An arginine projects from the middle of a helical face on the target, an Hpt domain-containing protein from Flavobacteriaceae, with asparagines to one side and a proline and isoleucines to the other. The binder was an antibody Fv. All structures and binding effects here were computed, not measured.

Target: MDEVPNLDYICKLSAGNVTIKNKLINILKEEFPQDVINYHRKINNNELIEASQNVHKIKHKIMILGLVEDYNLSIKHELSLKENNIFFKEDFEIILKKISDYIIKIQE

Starting design: VH: EVKLQESGAELVKPGASVKLSCKASGYTFTSYQMDWVKQRPGQGLEWIGNIYPKNGHANYNEKFKNKATLTVDTSSSTAYMQLSSLTSDDSAVYYCARDEYSDDDKYDQLTEFWGQGTSVTVSS VL: DIVMTQSQKFMSTSVGDRVSITCKASQNIVIYLSWYQQKPGKSPKPLIYWASRRDTGVPDRFTGSRSGTDFTLTISNVQSEDLADYFCEQLYTLPFTFGAGTKLELK

Here is the predicted structure of the unmutated complex.
Amino acid sequence: MDEVPNLDYICKLSAGNVTIKNKLINILKEEFPQDVINYHRKINNNELIEASQNVHKIKHKIMILGLVEDYNLSIKHELSLKENNIFFKEDFEIILKKISDYIIKIQE
Amino acid sequence: EVKLQESGAELVKPGASVKLSCKASGYTFTSYQMDWVKQRPGQGLEWIGNIYPKNGHANYNEKFKNKATLTVDTSSSTAYMQLSSLTSDDSAVYYCARDEYSDDDKYDQLTEFWGQGTSVTVSS
Amino acid sequence: DIVMTQSQKFMSTSVGDRVSITCKASQNIVIYLSWYQQKPGKSPKPLIYWASRRDTGVPDRFTGSRSGTDFTLTISNVQSEDLADYFCEQLYTLPFTFGAGTKLELK
């Protein structure tokens, strides 16, 4: 079942303050594309333990976007990378692509 | 100022090998991937591969895996590409280009830099 | 491999015109597309990264946009110095791949 990214958690964090909500959204829009490229660089350079640190950072953004199953998968991927294992790499790519497509469509 | 200085034009015979160089200056050489790109006359661009100078790891386009070998010398801030078993199809301009992103986990300004290109001509 | 298709090999224009150059990816590459300008005898010059962000020093008459896997470079108020070859490149999945290019010419 494919979860859909959403802003429900960001709305809770902003407590109805539109300025804070838009700031959180802008942080996602500015940071997530770089997060993806940083992760890809580490994977492509065979720096798997370093890539686990990138996954650790990304999973918090996955959680903020309300993606519970994807968050759990990202934990598995993070742990696997610490053991130099890429078993969840393709599954994680699906998550990255889904979020990337979503954040470019977010309206303030 | 970031600068990539490529080696000079090569005129070579079929079956030979050639080693092209790309000397980098103006930035931390080990912090950025270096890409290599082929452009045949009147044709588009083909990505050959890249190399990460920090650990020497190279990624290759499958089309070039048995043609090109990418290396670096970090003491001279120079990237190299060796082309083997040259044929007329290898006649092209070859570019090195510094990737847009640094190794560190900072959100740097994205600026890609290209060398001037090295012309390789394989005589028929 | 991801195929980048620039269906128009040539485009004719006049100074002051608005032109749009297209590039289609064979798979979802999200935003990770760059546009390059190349003049004869010169190396490619980066124009646009992440589909829509201008590189340093690029005039604002150059704009990039995305609709799904369709990418567009738009040049408003074309200048004589804009007459060049334009290439797209996807930078999402190895191997990185280029479009075949579009040559912008005078009518």

H: and L: mark the binder's heavy and light chains, and unprefixed residues belong to the target. Numbering is sequential along each chain.

## Design 1: H:102, H:107

Threonine in place of H:Ser102 and lysine in place of H:Tyr107 left predicted binding about the same. Threonine rested more fully against Arg41, while lysine gave up the tyrosine's packing on Glu31 and Gln34 and its hydrogen bond to Asp35. These effects may have cancelled, and the starting design stayed.

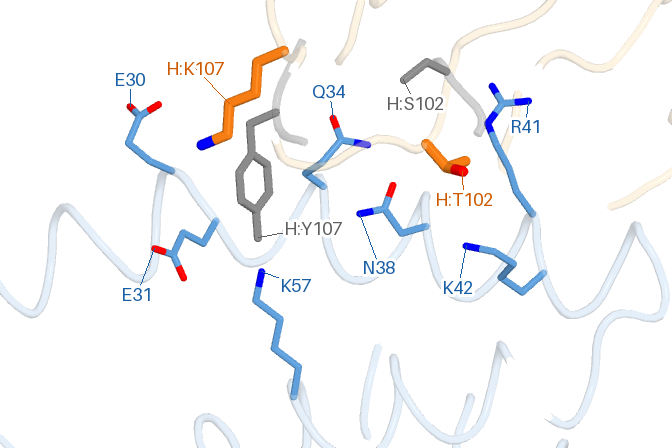
H:Thr102 and H:Lys107 near Glu31, Gln34 and Arg41, with old side chains gray, new ones orange and target residues blue. Dashes in these pictures mark polar contacts in a single prediction; the text counts only contacts that most of the models share.

## Design 2: H:33, H:105, L:92

With leucine in place of H:Gln33, tyrosine in place of H:Asp105 and glutamine in place of L:Tyr92, predicted binding was far weaker. No reliable pose emerged. The original residues had hydrogen-bonded to Asn45, formed a salt bridge with Lys57 and packed against His40 and Lys97, respectively, so any edit could be responsible.

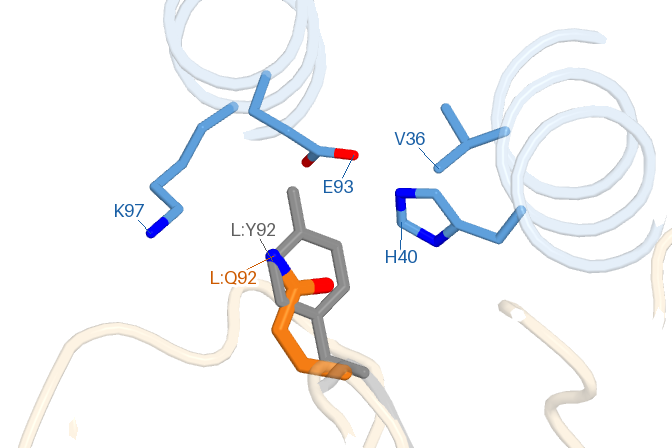
L:Gln92 overlaid on the earlier pose, near His40, Glu93 and Lys97.

## Design 3: H:103, H:110, L:94

Isoleucine in place of H:Asp103, tryptophan in place of H:Leu110 and isoleucine in place of L:Leu94 gave a much weaker predicted binder. It could not be placed confidently. Only L:Leu94 had made substantial contact, with Asn44, so the old contacts explain little.

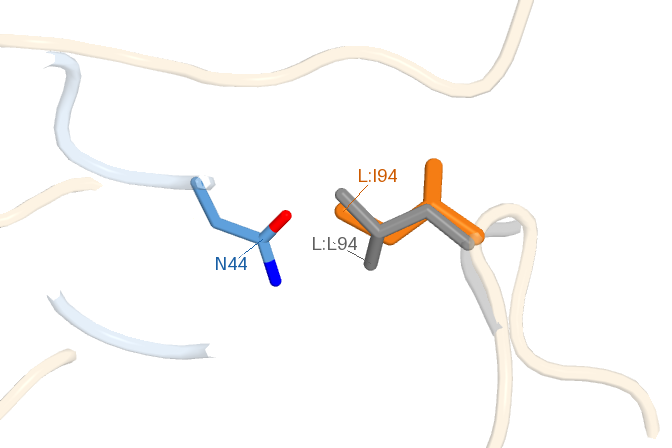
L:Ile94 overlaid on the earlier pose, beside Asn44.

## Design 4: H:104, L:31, L:32

Predicted binding was weaker with arginine in place of H:Asp104, leucine in place of L:Ile31 and phenylalanine in place of L:Tyr32. Phenylalanine kept the ring packing but, lacking a hydroxyl, lost the hydrogen bond to Pro33's backbone. Leucine no longer reached Ile104, arginine only brushed Asn38, and H:Tyr107 lost its bond to Asp35.

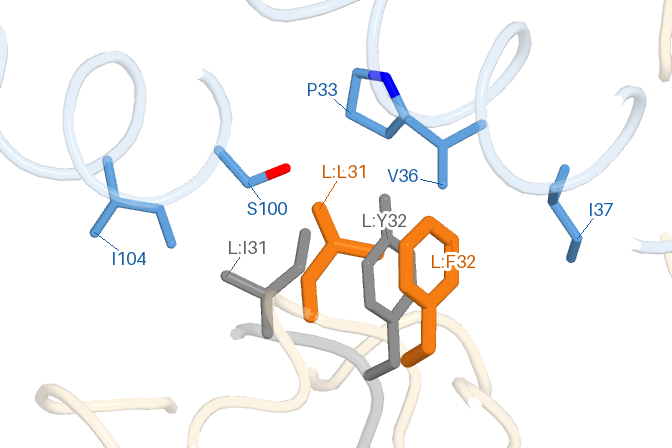
L:Leu31 and L:Phe32 near Pro33, Val36, Ile37 and Ile104.

## Design 5: H:33, H:56, H:108

Asparagine in place of H:Gln33, serine in place of H:Gly56 and serine in place of H:Asp108 strengthened predicted binding, and all were carried forward. The shorter amide in CDR-H1 still hydrogen-bonded to Asn45, and the serines contributed little direct contact. The contacts do not explain the gain, especially as L:Arg53 lost its salt bridge to Glu30.

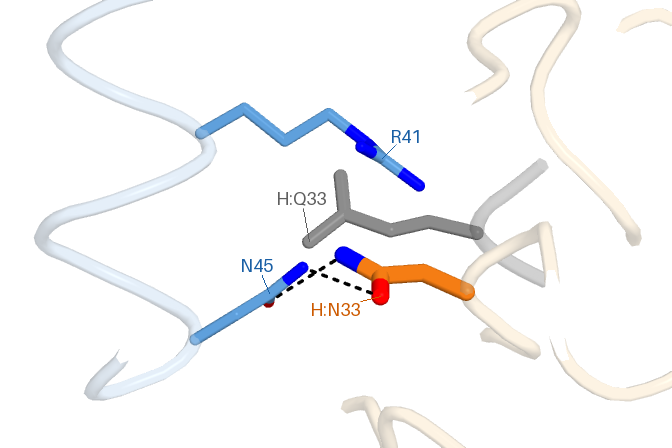
H:Asn33 near Arg41 and Asn45.

## Design 6: H:52, L:30

Serine in place of H:Tyr52 and alanine in place of L:Val30 made predicted binding far weaker than for the best design so far. The pose became uncertain. Tyrosine had covered Asn45 and Glu47, and valine had met Ser100 and Ile104, so shrinking both probably removed support from opposite ends of the site.

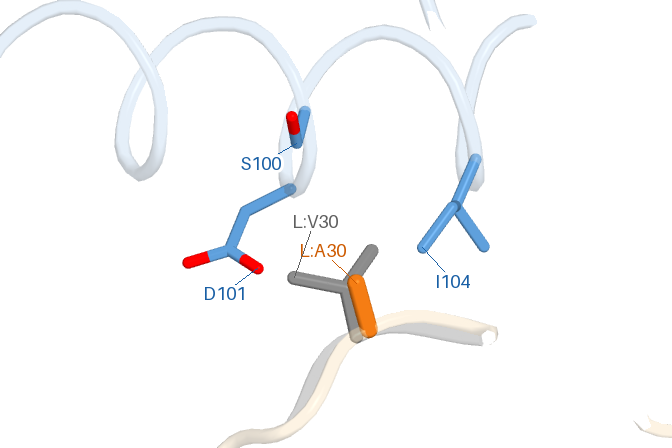
L:Ala30 overlaid on the earlier pose, near Ser100, Asp101 and Ile104.

## Design 7: H:52, H:56, L:30

Serine in place of H:Tyr52, glycine in place of H:Ser56 and alanine in place of L:Val30 also gave a far weaker predicted binder. Again no dependable pose appeared. Restoring glycine, at a position without steady target contact, did not compensate for the smaller side chains.

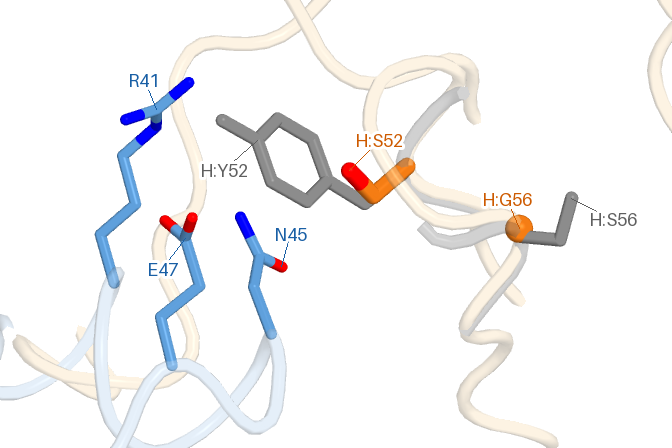
H:Ser52 and H:Gly56 overlaid on the earlier pose, with Arg41, Asn45 and Glu47.

## Design 8: H:100, H:109, H:111

With asparagine in place of H:Glu100, glycine in place of H:Gln109 and isoleucine in place of H:Thr111, the design was expected to be a stronger binder. It became the best design so far. Glycine surrendered most of the glutamine's contact with Ile37, and H:Tyr107 now packed there. The other edited positions had no steady target contact, so the benefit may have come through the shape of CDR-H3.

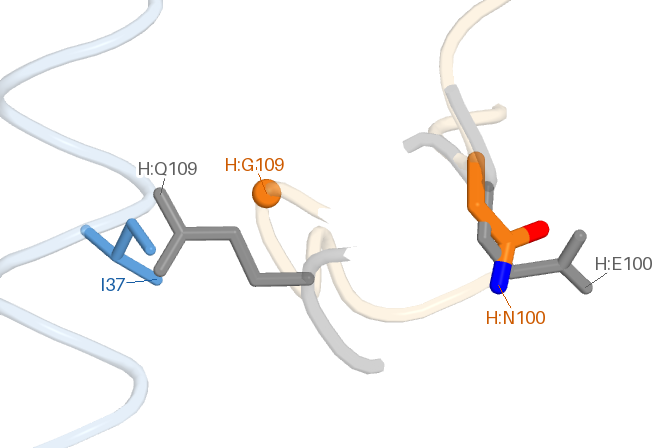
H:Asn100 and H:Gly109, shown with Ile37.

## Design 9: H:32, L:30

Asparagine in place of H:Tyr32 and phenylalanine in place of L:Val30 made predicted binding stronger, and both were kept. Where valine had packed only on Ser100, the ring spread across Lys97, Ser100, Asp101 and Ile104, although L:Asn28 lost its hold on Lys97. H:32 merely grazed Arg41 either way. The broader packing is a plausible cause, though it was not tested alone.

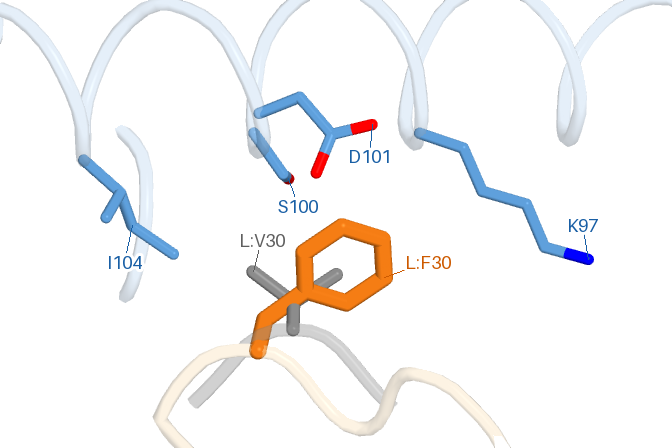
L:Phe30 with Lys97, Ser100, Asp101 and Ile104.

## Design 10: H:32, H:33

Predicted binding was much weaker with tyrosine in place of H:Asn32 and glutamine in place of H:Asn33. Glutamine made no hydrogen bond to Asn45, and L:Tyr92 slipped off Lys97. Glutamine had made that bond in the starting design, so its fit apparently depended on its surroundings.

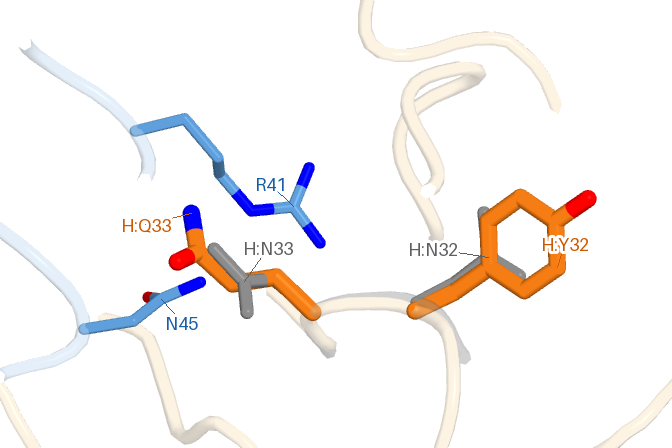
H:Tyr32 and H:Gln33 near Arg41 and Asn45.

## Design 11: H:101, L:92

Valine in place of H:Tyr101 and asparagine in place of L:Tyr92 weakened predicted binding greatly. No convincing pose remained. The rings had lain against Arg41 and against His40 and Lys97, respectively, and short side chains probably could not cover those surfaces.

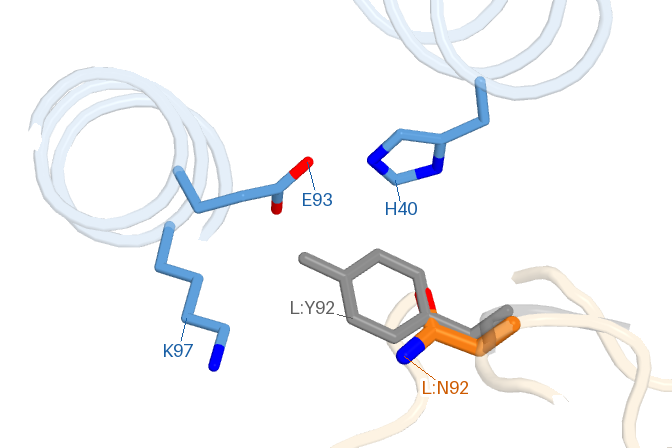
L:Asn92 overlaid on the earlier pose, near His40, Glu93 and Lys97.

## Design 12: H:101, H:107, L:31

Leucine in place of H:Tyr101, phenylalanine in place of H:Tyr107 and leucine in place of L:Ile31 produced a far weaker predicted binder. Both heavy-chain replacements still packed on Arg41, but the backbone hydrogen bond at H:107 moved from Gln34 to Asn38. L:Leu31 again missed Ile104, and L:Trp50 left Pro33. Looser packing on that nonpolar patch may have contributed.

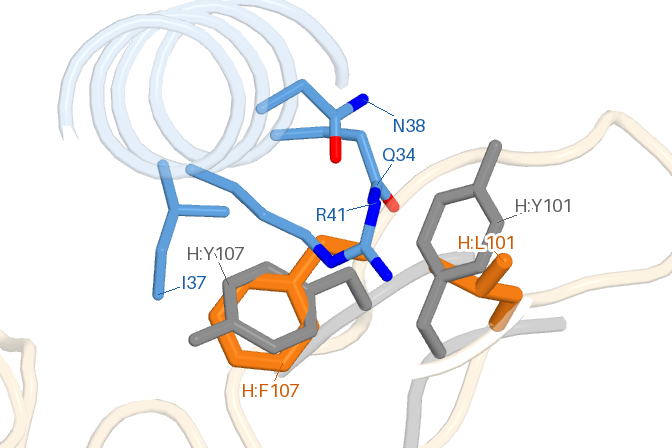
H:Leu101 and H:Phe107 near Gln34, Ile37, Asn38 and Arg41.

## Design 13: H:33, H:52, L:30

With glutamine in place of H:Asn33, asparagine in place of H:Tyr52 and alanine in place of L:Phe30, predicted binding was far weaker. Both amides hydrogen-bonded to Asn45, and H:Asn52 also bonded to Glu47, though it no longer packed there. Alanine scarcely reached Ser100 and Asp101, suggesting that polar bonds could not make up for lost packing.

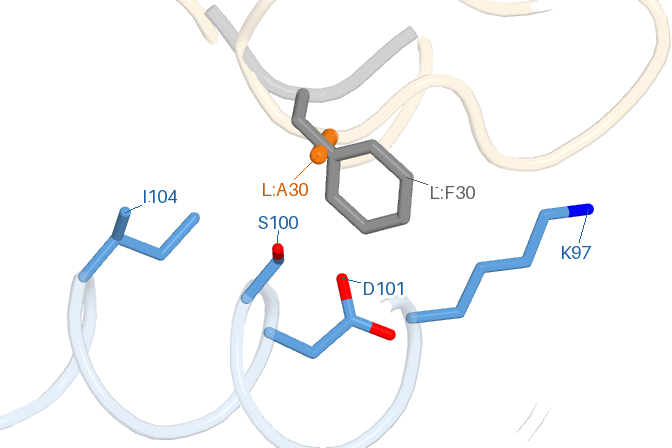
L:Ala30 facing Lys97, Ser100, Asp101 and Ile104.

## Design 14: H:59, L:92

A design with leucine in place of H:Asn59 and asparagine in place of L:Tyr92 was expected to be a weaker binder. Leucine packed on Asn44 but could not supply the hydrogen bond to its backbone, and L:Leu94 lost contact there. L:Asn92 fell short of His40 and Lys97.

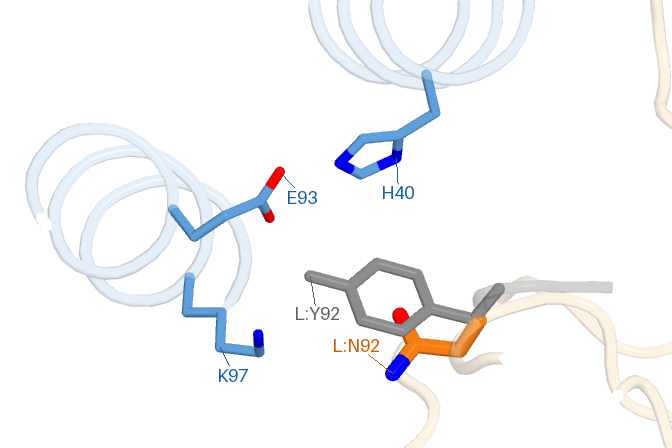
L:Asn92 with His40, Glu93 and Lys97.

## Design 15: H:33, H:99, H:101

Tyrosine in place of H:Asn33, glutamate in place of H:Asp99 and isoleucine in place of H:Tyr101 left predicted binding much weaker. The pose was unresolved. H:Asn33 had bonded to Asn45, while H:Asp99 paired with Arg41 and H:Tyr101 packed against it. Glutamate keeps the charge, but its extra length or the bulky new tyrosine may have crowded the site.

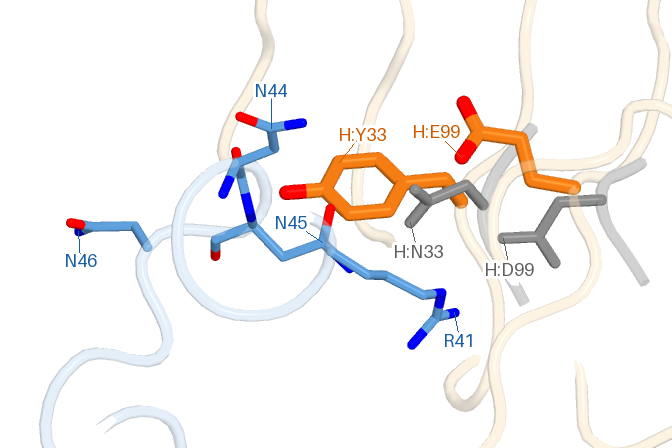
H:Tyr33 and H:Glu99 overlaid on the earlier pose, near Arg41, Asn44 and Asn45.

## Design 16: H:108, L:30, L:92

Predicted binding became far weaker with tryptophan in place of H:Ser108, tyrosine in place of L:Phe30 and valine in place of L:Tyr92. The binder shifted. Tryptophan packed on Ile37 and Arg41, tyrosine on Pro33 and Ser100, and valine on Ile37. These new contacts apparently did not repay the loss of packing on His40 and Lys97 and of hydrogen bonds to Gln34 and Asn44.

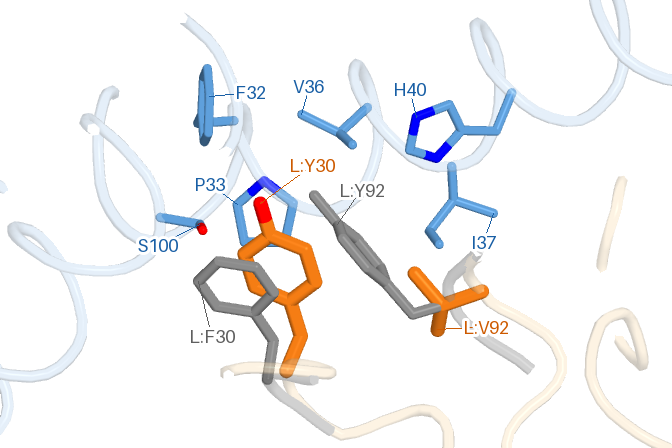
L:Tyr30 and L:Val92 near Pro33, Ile37, His40 and Ser100, with the old binder overlaid on the new pose.

## Design 17: H:31, H:109

Alanine in place of H:Ser31 and glutamine in place of H:Gly109 resulted in far weaker predicted binding. The pose moved, the backbone hydrogen bond from H:31 to Arg41 vanished, and H:Tyr107 lost Gln34, Ile37 and Arg41. New bonds to Lys42 did not compensate. Glycine may have left room for the tyrosine, though neither edit was isolated.

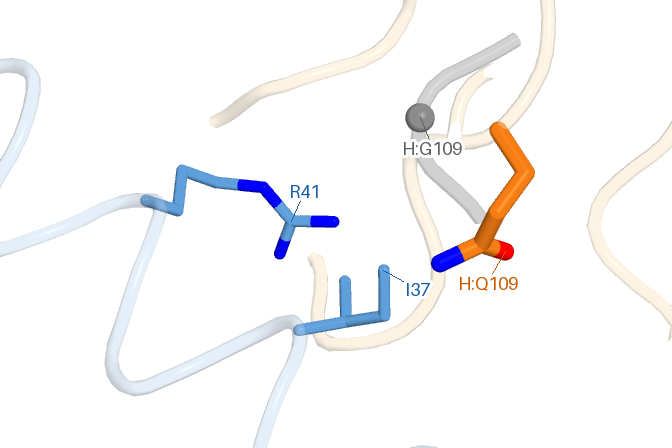
H:Gln109 near Ile37 and Arg41.

## What the predictions favor

Design 9 was the best overall, with a confidently modelled interface and far stronger predicted binding than the start. It carried H:Asn32, H:Asn33, H:Ser56, H:Asn100, H:Ser108, H:Gly109, H:Ile111 and L:Phe30.

Final design: VH: EVKLQESGAELVKPGASVKLSCKASGYTFTSNNMDWVKQRPGQGLEWIGNIYPKNSHANYNEKFKNKATLTVDTSSSTAYMQLSSLTSDDSAVYYCARDNYSDDDKYSGLIEFWGQGTSVTVSS VL: DIVMTQSQKFMSTSVGDRVSITCKASQNIFIYLSWYQQKPGKSPKPLIYWASRRDTGVPDRFTGSRSGTDFTLTISNVQSEDLADYFCEQLYTLPFTFGAGTKLELK

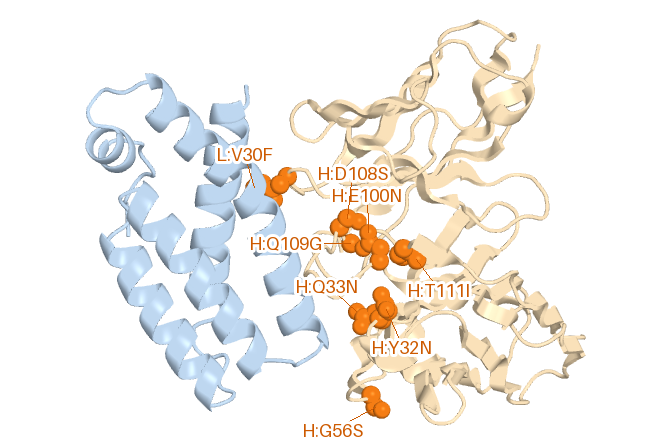
The final complex, with the target pale blue, the binder pale orange and changed side chains as orange spheres.

Because edits came in groups, individual preferences are inferences. Around Arg41, the predictions favor an acidic partner at H:Asp99, aromatic cover from H:Tyr101 and H:Tyr107, and a backbone hydrogen bond from H:Ser31, with small residues at H:108 and H:109. Asn44 and Asn45 suit polar partners at H:Asn33, H:Asn55, H:His57 and H:Asn59, alongside the ring of H:Tyr52.

On the light chain, the predictions favor phenylalanine at L:30 across Lys97, Ser100, Asp101 and Ile104, isoleucine at L:31 bridging Pro33 and Ile104, and tyrosines at L:32, for Pro33's backbone, and L:92, for His40 and Lys97. They argue against shrinking these aromatics, removing hydrogen-bonding groups near the target's asparagines, or accepting new contacts that pull H:Tyr107 off Ile37.